Tuning a nanobody against a biotin/lipoyl attachment domain

A loop glutamate, hydrogen-bonded by a tyrosine and a threonine of the starting nanobody, marks this binding site. It belongs to the target, a biotin/lipoyl attachment domain and single hybrid motif domain-containing protein from Rhabditida. All structures here are modelled, so read every effect on binding as a prediction rather than a measurement.

Target sequence, possibly one domain of the protein: MTSSTTEISNNIKSFTILSPKPGRIENIKVKKGDLVNEGQELIVIQTMKMQNSLFAIKNGKVKNVNCKVGDTVGEGEILIEIE

Starting nanobody: QVQLVETGGGLVQPGGSLRLSCTASGFTLSDYYNRWVRQAPGKGLEWLSGISMRGGYTTYADSVKGRFTISRDNAKNTLYLQMNSLQPDDTAVYFCAAIELVRLGDNQYQQAMEYWGQGTQVTVSS

The predicted pose of the binder on its target:
């Protein structure tokens, strides 16, 4: 095995949370500058079927929150940036 | 057709054990970040455990660390949650999920598509 690893959780430098479906921002649990841990709830989106909680996939620091409670968002819209 | 199906829920006494299974069809689980989440009656979703793409790392919420173990059998395309020392407040619907991570380069990723199962009920009661 060479030095080029593709293990995703080992090598994530930053990640961006996209909305997985159209919906409305119900709650935002974090703000710019917050430290977050994997599994930490970041944002709740009300979709057609249910409220979707979006969780961090790694530890990091919130770089930006690109939405506000009450916003209508589309699939793939950038919500939160984590570094 | 993409599908995740949880099985193995049921009624168990306090202190008991259960193993939940989550079988994927239409896609390969190990190409995704996988996790277990639960929803207790009247509560929001609670993340429990995650396993990295390819299985390099496992992580746990503090509330289940030491009691629950996530694993994946890639040959069966099945994710597991072994739950030991169950207590009444572990009563919930348990969901598995597979999360698409899209690489942008420079170890930068987007957390994009999510696939969820329909859930399996676990009831811990004497």
């Amino acid at each position: 095995m060479t030095s080029s690893t593709t293990e995703i959780s080992n090598n994530i430098k930053s990640f961006t949370i996209l909305s997985p479906k159209p919906g409305r921002i119900e709650n935002i649990k974090v703000k710019k500058g917050d430290l977050v841990n994997e599994g930490q709830e970041l944002i709740v989106i009300q979709t057609m079927k249910m409220q979707n909680s979006l969780f961090a996939i790694k530890n990091g620091k919130v770089k930006n929150v690109n939405c506000k409670v009450g916003d209508t968002v589309g699939e793939g819209e950038i919500l939160i940036e984590i570094e | 057709q993409v599908q995740l199906v949880e099985t193995g829920g049921g009624l168990v006494q306090p202190g008991g054990s259960l193993r939940l299974s989550c079988t994927a069809s239409g896609f390969t689980l190990s190409d995704y970040y996988n996790r277990w989440v639960r929803q207790a009656p009247g509560k929001g979703l609670e993340w429990l455990s995650g396993i990295s793409m390819r299985g390099g790392y496992t992580t746990y919420a503090d509330s289940v660390k030491g009691r629950f173990t996530i694993s994946r059998d890639n040959a069966k395309n099945t994710l597991y949650l072994q739950m030991n020392s169950l207590q009444p407040d572990d009563t919930a619907v348990y969901f598995c999920a597979a999360i698409e991570l899209v690489r942008l380069g420079d170890n930068q990723y987007q957390q994009a598509m999510e696939y969820w199962g329909q859930g399996t009920q676990v009831t811990v009661s004497s």

Numbering is sequential along each chain. Swaps are always in the binder, and each trial starts from the best design so far, called the parent.

Problem 1. What does A112L, a larger hydrophobic side chain in CDR3, do?

Solution. Predicted binding is much weaker. Ala112 only grazes target Leu18 and Pro20, and with leucine the binder cannot be placed reliably. Leucine's branched shape may fit poorly here.

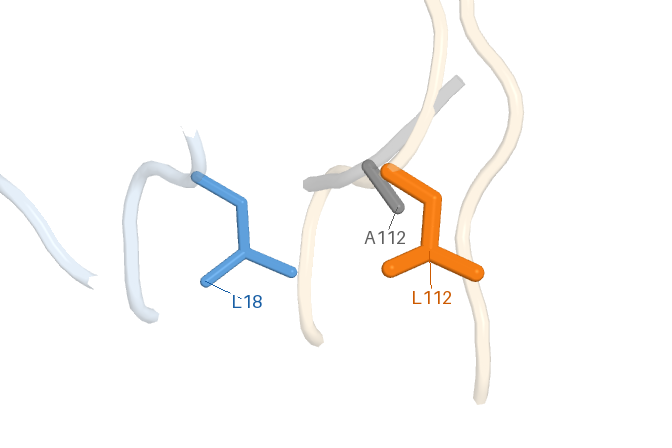
A112L near target Leu18, with the old side chain gray, the new one orange and target residues blue. These views use one predicted model apiece and draw its polar contacts as dashes; the discussion ignores those that don't recur across predictions.

Problem 2. Can lysine stand in for arginine in CDR1, as R35K?

Solution. The variant is a far poorer predicted binder. Arg35 lightly touches target Ser53 and Phe55, while the lysine variant finds no dependable binding position. Both are positive, so arginine's reach or flat guanidinium group may matter.

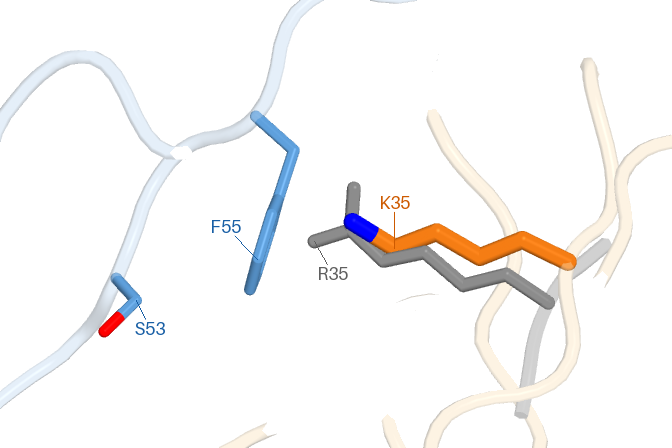
R35K beside target Ser53 and Phe55.

Problem 3. How does M53P, a proline in CDR2, fare?

Solution. Predicted affinity is about the same, and the parent stays. Met53 rests against target Ile8, whereas proline makes no lasting contact, suggesting that this hydrophobic touch contributes little.

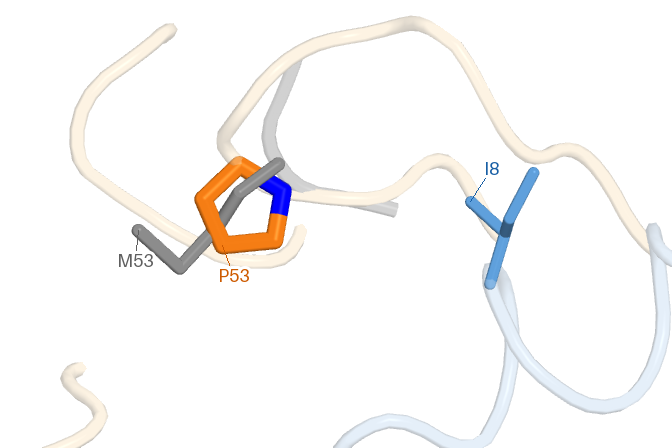
M53P near target Ile8.

Problem 4. What follows from Q110M/A112S in CDR3?

Solution. The modelled interaction gets weaker. In the parent, Gln110 lies against target Leu18, which Ala112 also brushes. Removing an amide at one position and adding a hydroxyl at the other leaves the placement uncertain, and neither swap can be blamed alone.

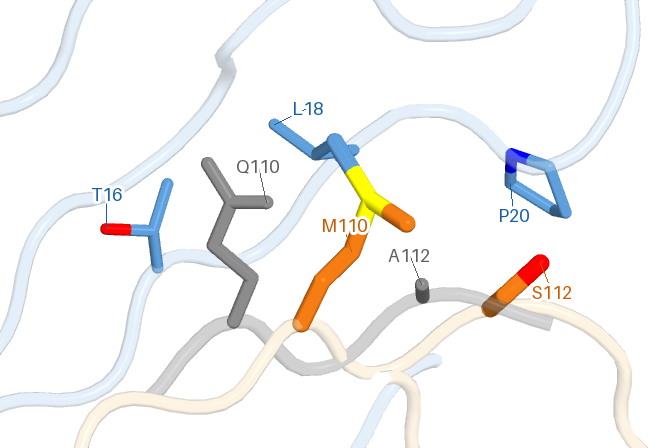
Q110M/A112S with target Thr16, Leu18 and Pro20.

Problem 5. What about G56P/Y57M in CDR2?

Solution. Predicted binding is stronger, and both swaps enter the parent. Neither position touches the target steadily before or after, so the contacts do not explain the gain.

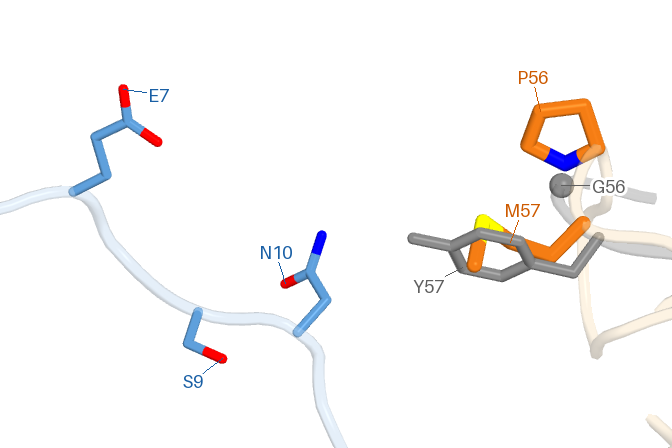
G56P/Y57M with target Glu7, Ser9 and Asn10.

Problem 6. What happens when Y33S/Y109F replaces tyrosines in CDR1 and CDR3?

Solution. The pair is strongly disfavored by the calculation, and no trustworthy complex emerges. Tyr33 hydrogen-bonds to target Glu38 and leans on Ile57. Tyr109 meets target Ile12 and pairs its backbone with Ser14 and Thr16. Serine gives up a whole ring and phenylalanine only a hydroxyl, but their effects are not separated.

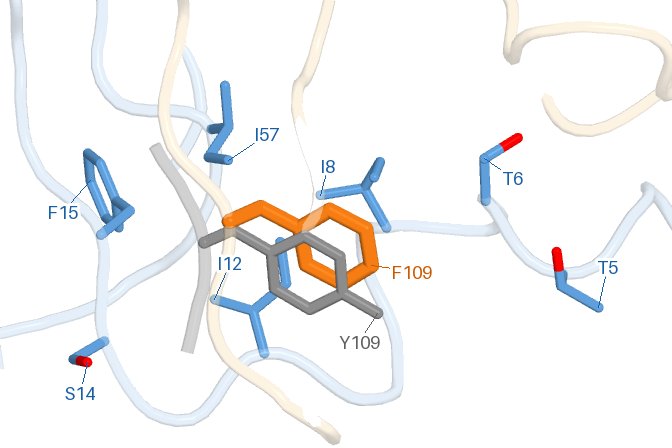
Y109F with target residues including Ile12, Ser14 and Phe15.

Problem 7. How does Y33P/Q110F, in the same loops, compare with the parent?

Solution. Predicted affinity is far lower, with the binding position unresolved. Proline cannot supply Tyr33's hydrogen bond to target Glu38, and phenylalanine puts a rigid ring where Gln110 meets target Leu18. Either could be costly.

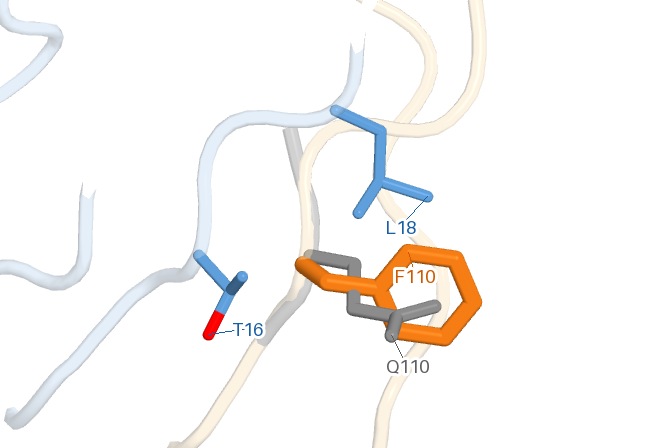
Q110F beside target Thr16 and Leu18.

Problem 8. What does an added CDR2 ring, G50Y, bring?

Solution. The modelled interaction gets much weaker. Gly50 just reaches target Glu38, and the variant has no reliable fit. A tyrosine here probably crowds the glutamate or the binder residues around it.

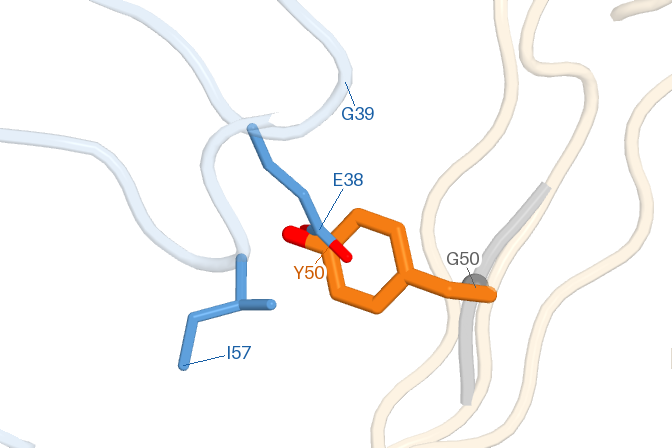
G50Y laid onto the parent's pose, with target Glu38, Gly39 and Ile57.

Problem 9. And a tyrosine farther along CDR2, S52Y?

Solution. This is a better predicted binder and becomes the parent. Ser52 has no stable contact, but Tyr52 lies against target Ile12 and Glu38 and hydrogen-bonds to Glu38 and the backbone of Ile57. The ring apparently carries its hydroxyl across a gap that serine cannot span.

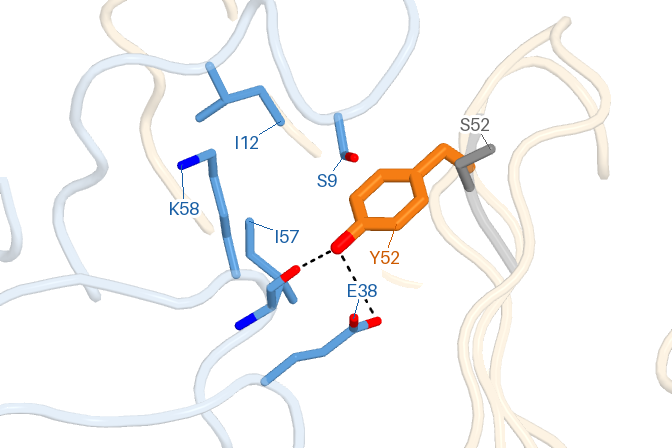
S52Y with target residues including Ile12, Glu38 and Ile57.

Problem 10. What comes of L101Q/Q111Y in CDR3?

Solution. Predicted binding is far weaker, and the complex is poorly defined. Leu101 and Gln111 both contact target Ile57. Gln111 also touches target Ile17 and hydrogen-bonds to the backbone at Thr16, Leu18 and Phe55. Added polarity at 101, added bulk at 111, or both may upset this arrangement.

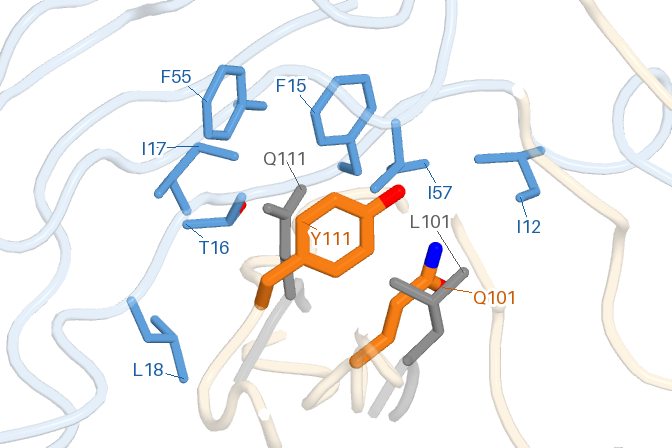
L101Q/Q111Y laid onto the parent's pose, near target Ile17, Phe55 and Ile57.

Problem 11. How does Q111E do on its own?

Solution. It is heavily disfavored by the calculation, with no convincing placement. Glutamate keeps Gln111's shape, but its side chain cannot donate a hydrogen bond. That may forfeit the link to target Phe55's backbone while putting a charge beside Ile17 and Ile57.

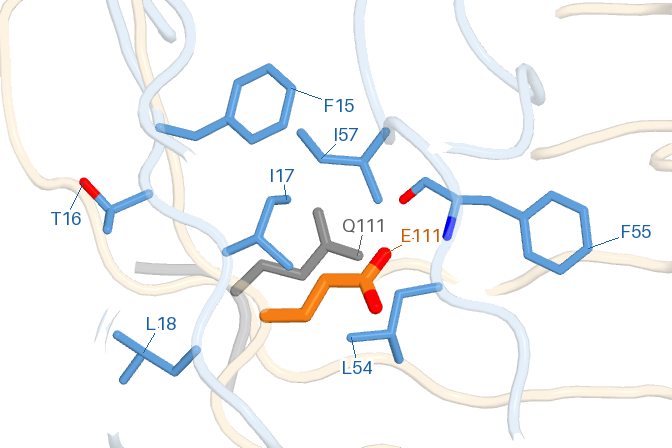
Q111E laid onto the parent's pose, near target Ile17, Phe55 and Ile57.

Problem 12. What if CDR1 gains an aromatic side chain through R35W?

Solution. Predicted affinity is much lower. Arg35 sits against target Phe55 in this parent, and with tryptophan the binder's position becomes doubtful. Taken with R35K, this suggests that neither charge nor a flat surface alone replaces arginine.

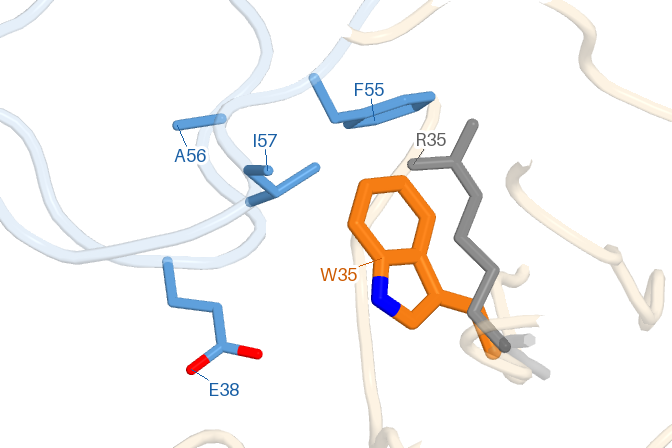
R35W near target Glu38, Phe55 and Ile57.

Problem 13. What does a positive charge in CDR2, T59K, do?

Solution. The result is a much poorer predicted binder. Lysine still touches target Glu38 but loses Thr59's hydrogen bond to it, and binder Tyr33 loses its packing there too. Binder Met57 gains contact with target Asn10. Hydrogen-bond geometry at this position seems to count for more than an opposite charge.

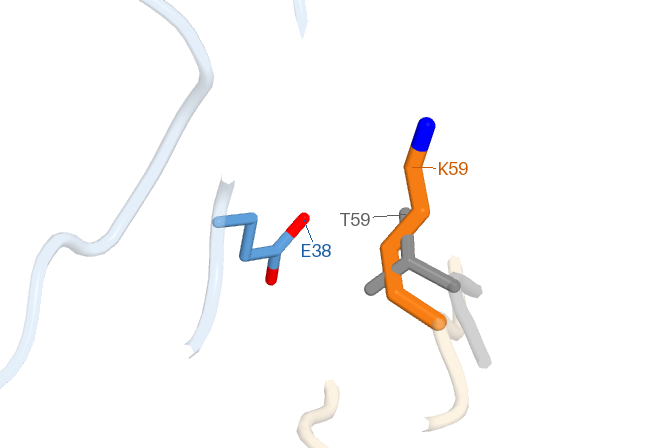
T59K beside target Glu38.

Problem 14. How does Y52T/M53P in CDR2 turn out?

Solution. The modelled interaction gets far weaker. Thr52 meets target Ser9 but loses tyrosine's contacts with Ile12, Glu38 and Ile57. Pro53 skims target Thr5 and Ser9, and binder Asn107 gains a hydrogen bond to target Asn11's backbone. Since M53P alone is neutral in an earlier parent, the missing tyrosine is the likelier cause.

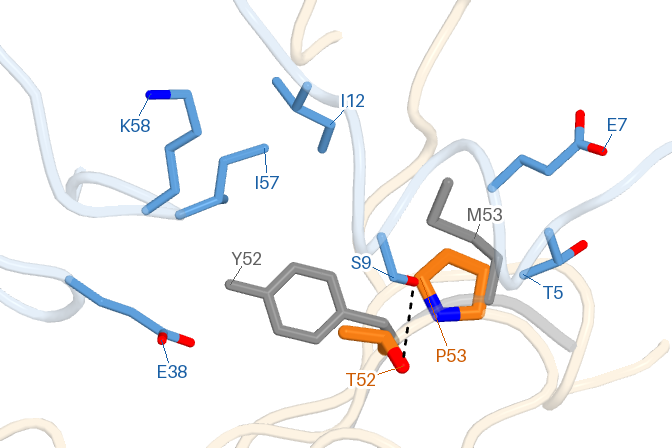
Y52T/M53P near target Ser9, Ile12, Glu38 and Ile57.

Problem 15. What does A112F, a ring in CDR3, change?

Solution. Predicted affinity is higher, and the swap joins the parent. Where alanine only brushes target Leu18 and Pro20, Phe112 settles against Leu18, Ser19, Pro20, Glu75 and Gly76. Binder Met113 also reaches target Glu75. Given leucine's result, a broad, flat ring seems to suit this patch in a way that hydrophobicity alone does not.

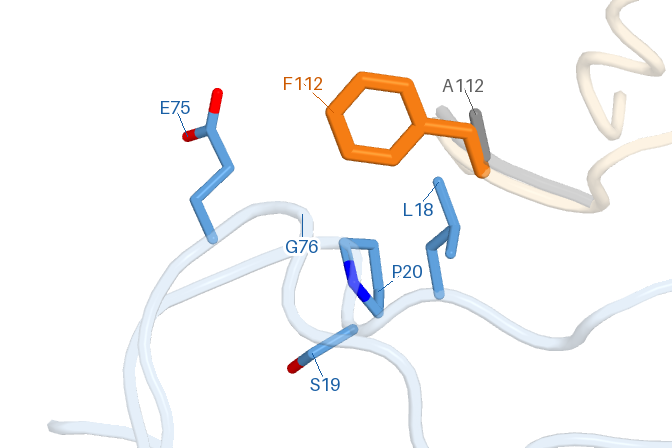
A112F with target Leu18, Ser19, Pro20, Glu75 and Gly76.

Problem 16. What is the effect of L101S/N107H in CDR3?

Solution. Predicted binding is much weaker, with no settled placement. Leu101 covers target Ile57, while Asn107 touches target Asn11 and Lys13 and pairs backbones with Lys13 and Ser14. Serine removes hydrophobic surface and histidine could disturb the pairing, but their shares are unknown.

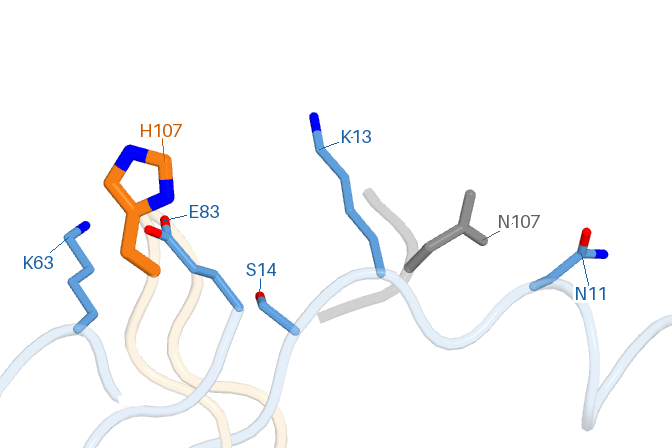
N107H laid onto the parent's pose, near target Asn11, Lys13 and Ser14.

Problem 17. What if P56G returns glycine to CDR2?

Solution. The modelled interaction hardly changes, and the parent keeps proline. Pro56 now rests on target Thr5, a contact that glycine loses at little apparent cost. This hints that Y57M matters more in trial 5, although it is never tested alone.

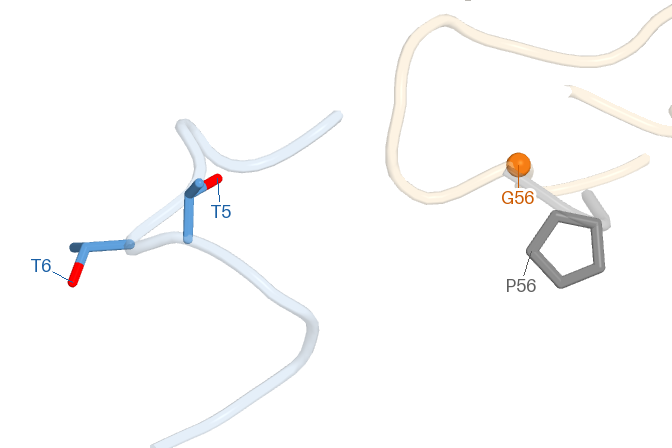
P56G near target Thr5 and Thr6.

Problem 18. How does G55R/F112S, spanning CDR2 and CDR3, fare?

Solution. Predicted affinity is far lower. Gly55 grazes target Thr5, and its replacement reaches Glu7, but Ser112 keeps only target Leu18 from the ring's patch. The binder shifts: Tyr33 loses packing with target Glu38, Asn107 its backbone bond to target Ser14, and Gln111 its contact with target Ile57. Losing the ring plausibly contributes, though arginine may too.

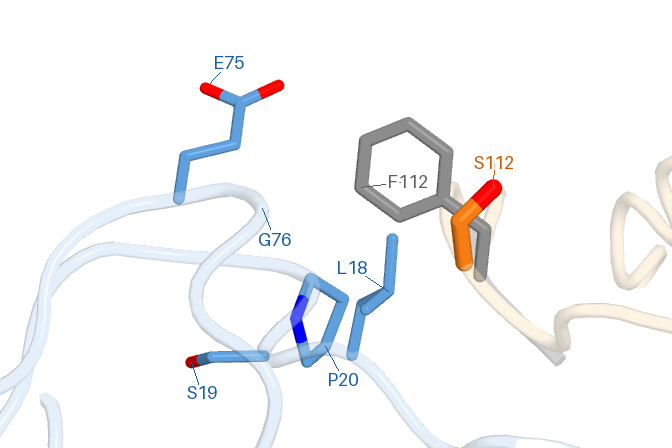
F112S with target Leu18, Ser19, Pro20, Glu75 and Gly76.

Problem 19. What does M53P do in the current parent's CDR2?

Solution. Predicted binding is essentially unchanged, so methionine stays. Either residue only brushes target Ile8, consistent with a peripheral position.

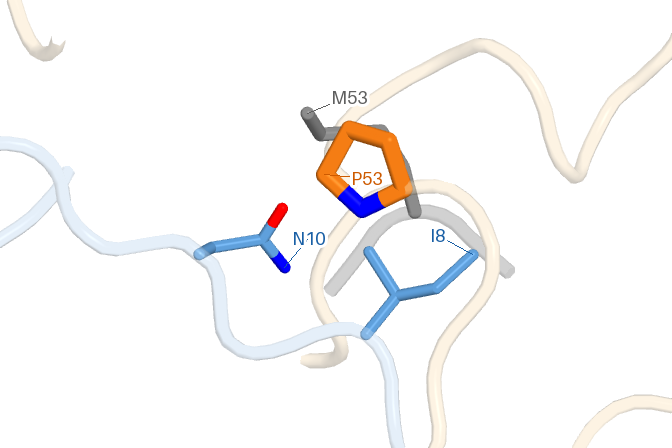
M53P near target Ile8 and Asn10.

The best design carries S52Y/G56P/Y57M/A112F. It is a far better predicted binder than the start, with moderate confidence in its modelled interface.

Final sequence: QVQLVETGGGLVQPGGSLRLSCTASGFTLSDYYNRWVRQAPGKGLEWLSGIYMRGPMTTYADSVKGRFTISRDNAKNTLYLQMNSLQPDDTAVYFCAAIELVRLGDNQYQQFMEYWGQGTQVTVSS

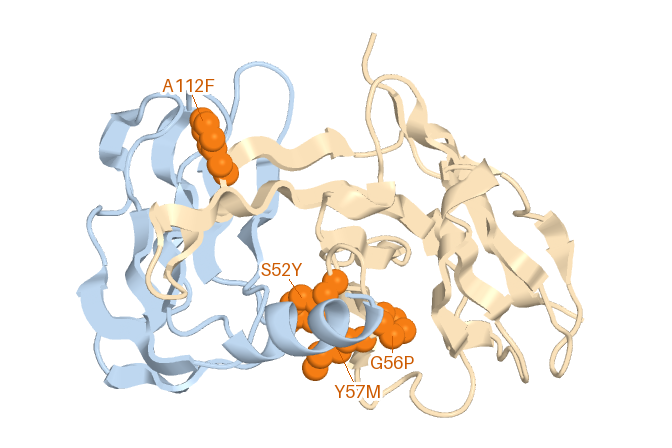
The final complex, with the target pale blue, the binder pale orange and side chains that differ from the start as orange spheres.

Around target Glu38, the predictions favor neutral hydroxyl groups from binder Tyr33, Tyr52 and Thr59, with Trp47 alongside and Gly50 left small. Along the target strand from Ser14 to Leu18, they favor keeping the backbone pairing of binder Asn107, Tyr109 and Gln111, with an uncharged amide at 111. They also favor Arg35 against target Phe55, a flat aromatic ring at 112 by target Pro20 and, less certainly, hydrophobic Leu101 on target Ile57.

Binder positions 53 and 56 tolerate the swaps tried. The changes to avoid, by these predictions, are a ring at 50, lysine at 59, an acid at 111, leucine at 112, and lysine or tryptophan at 35.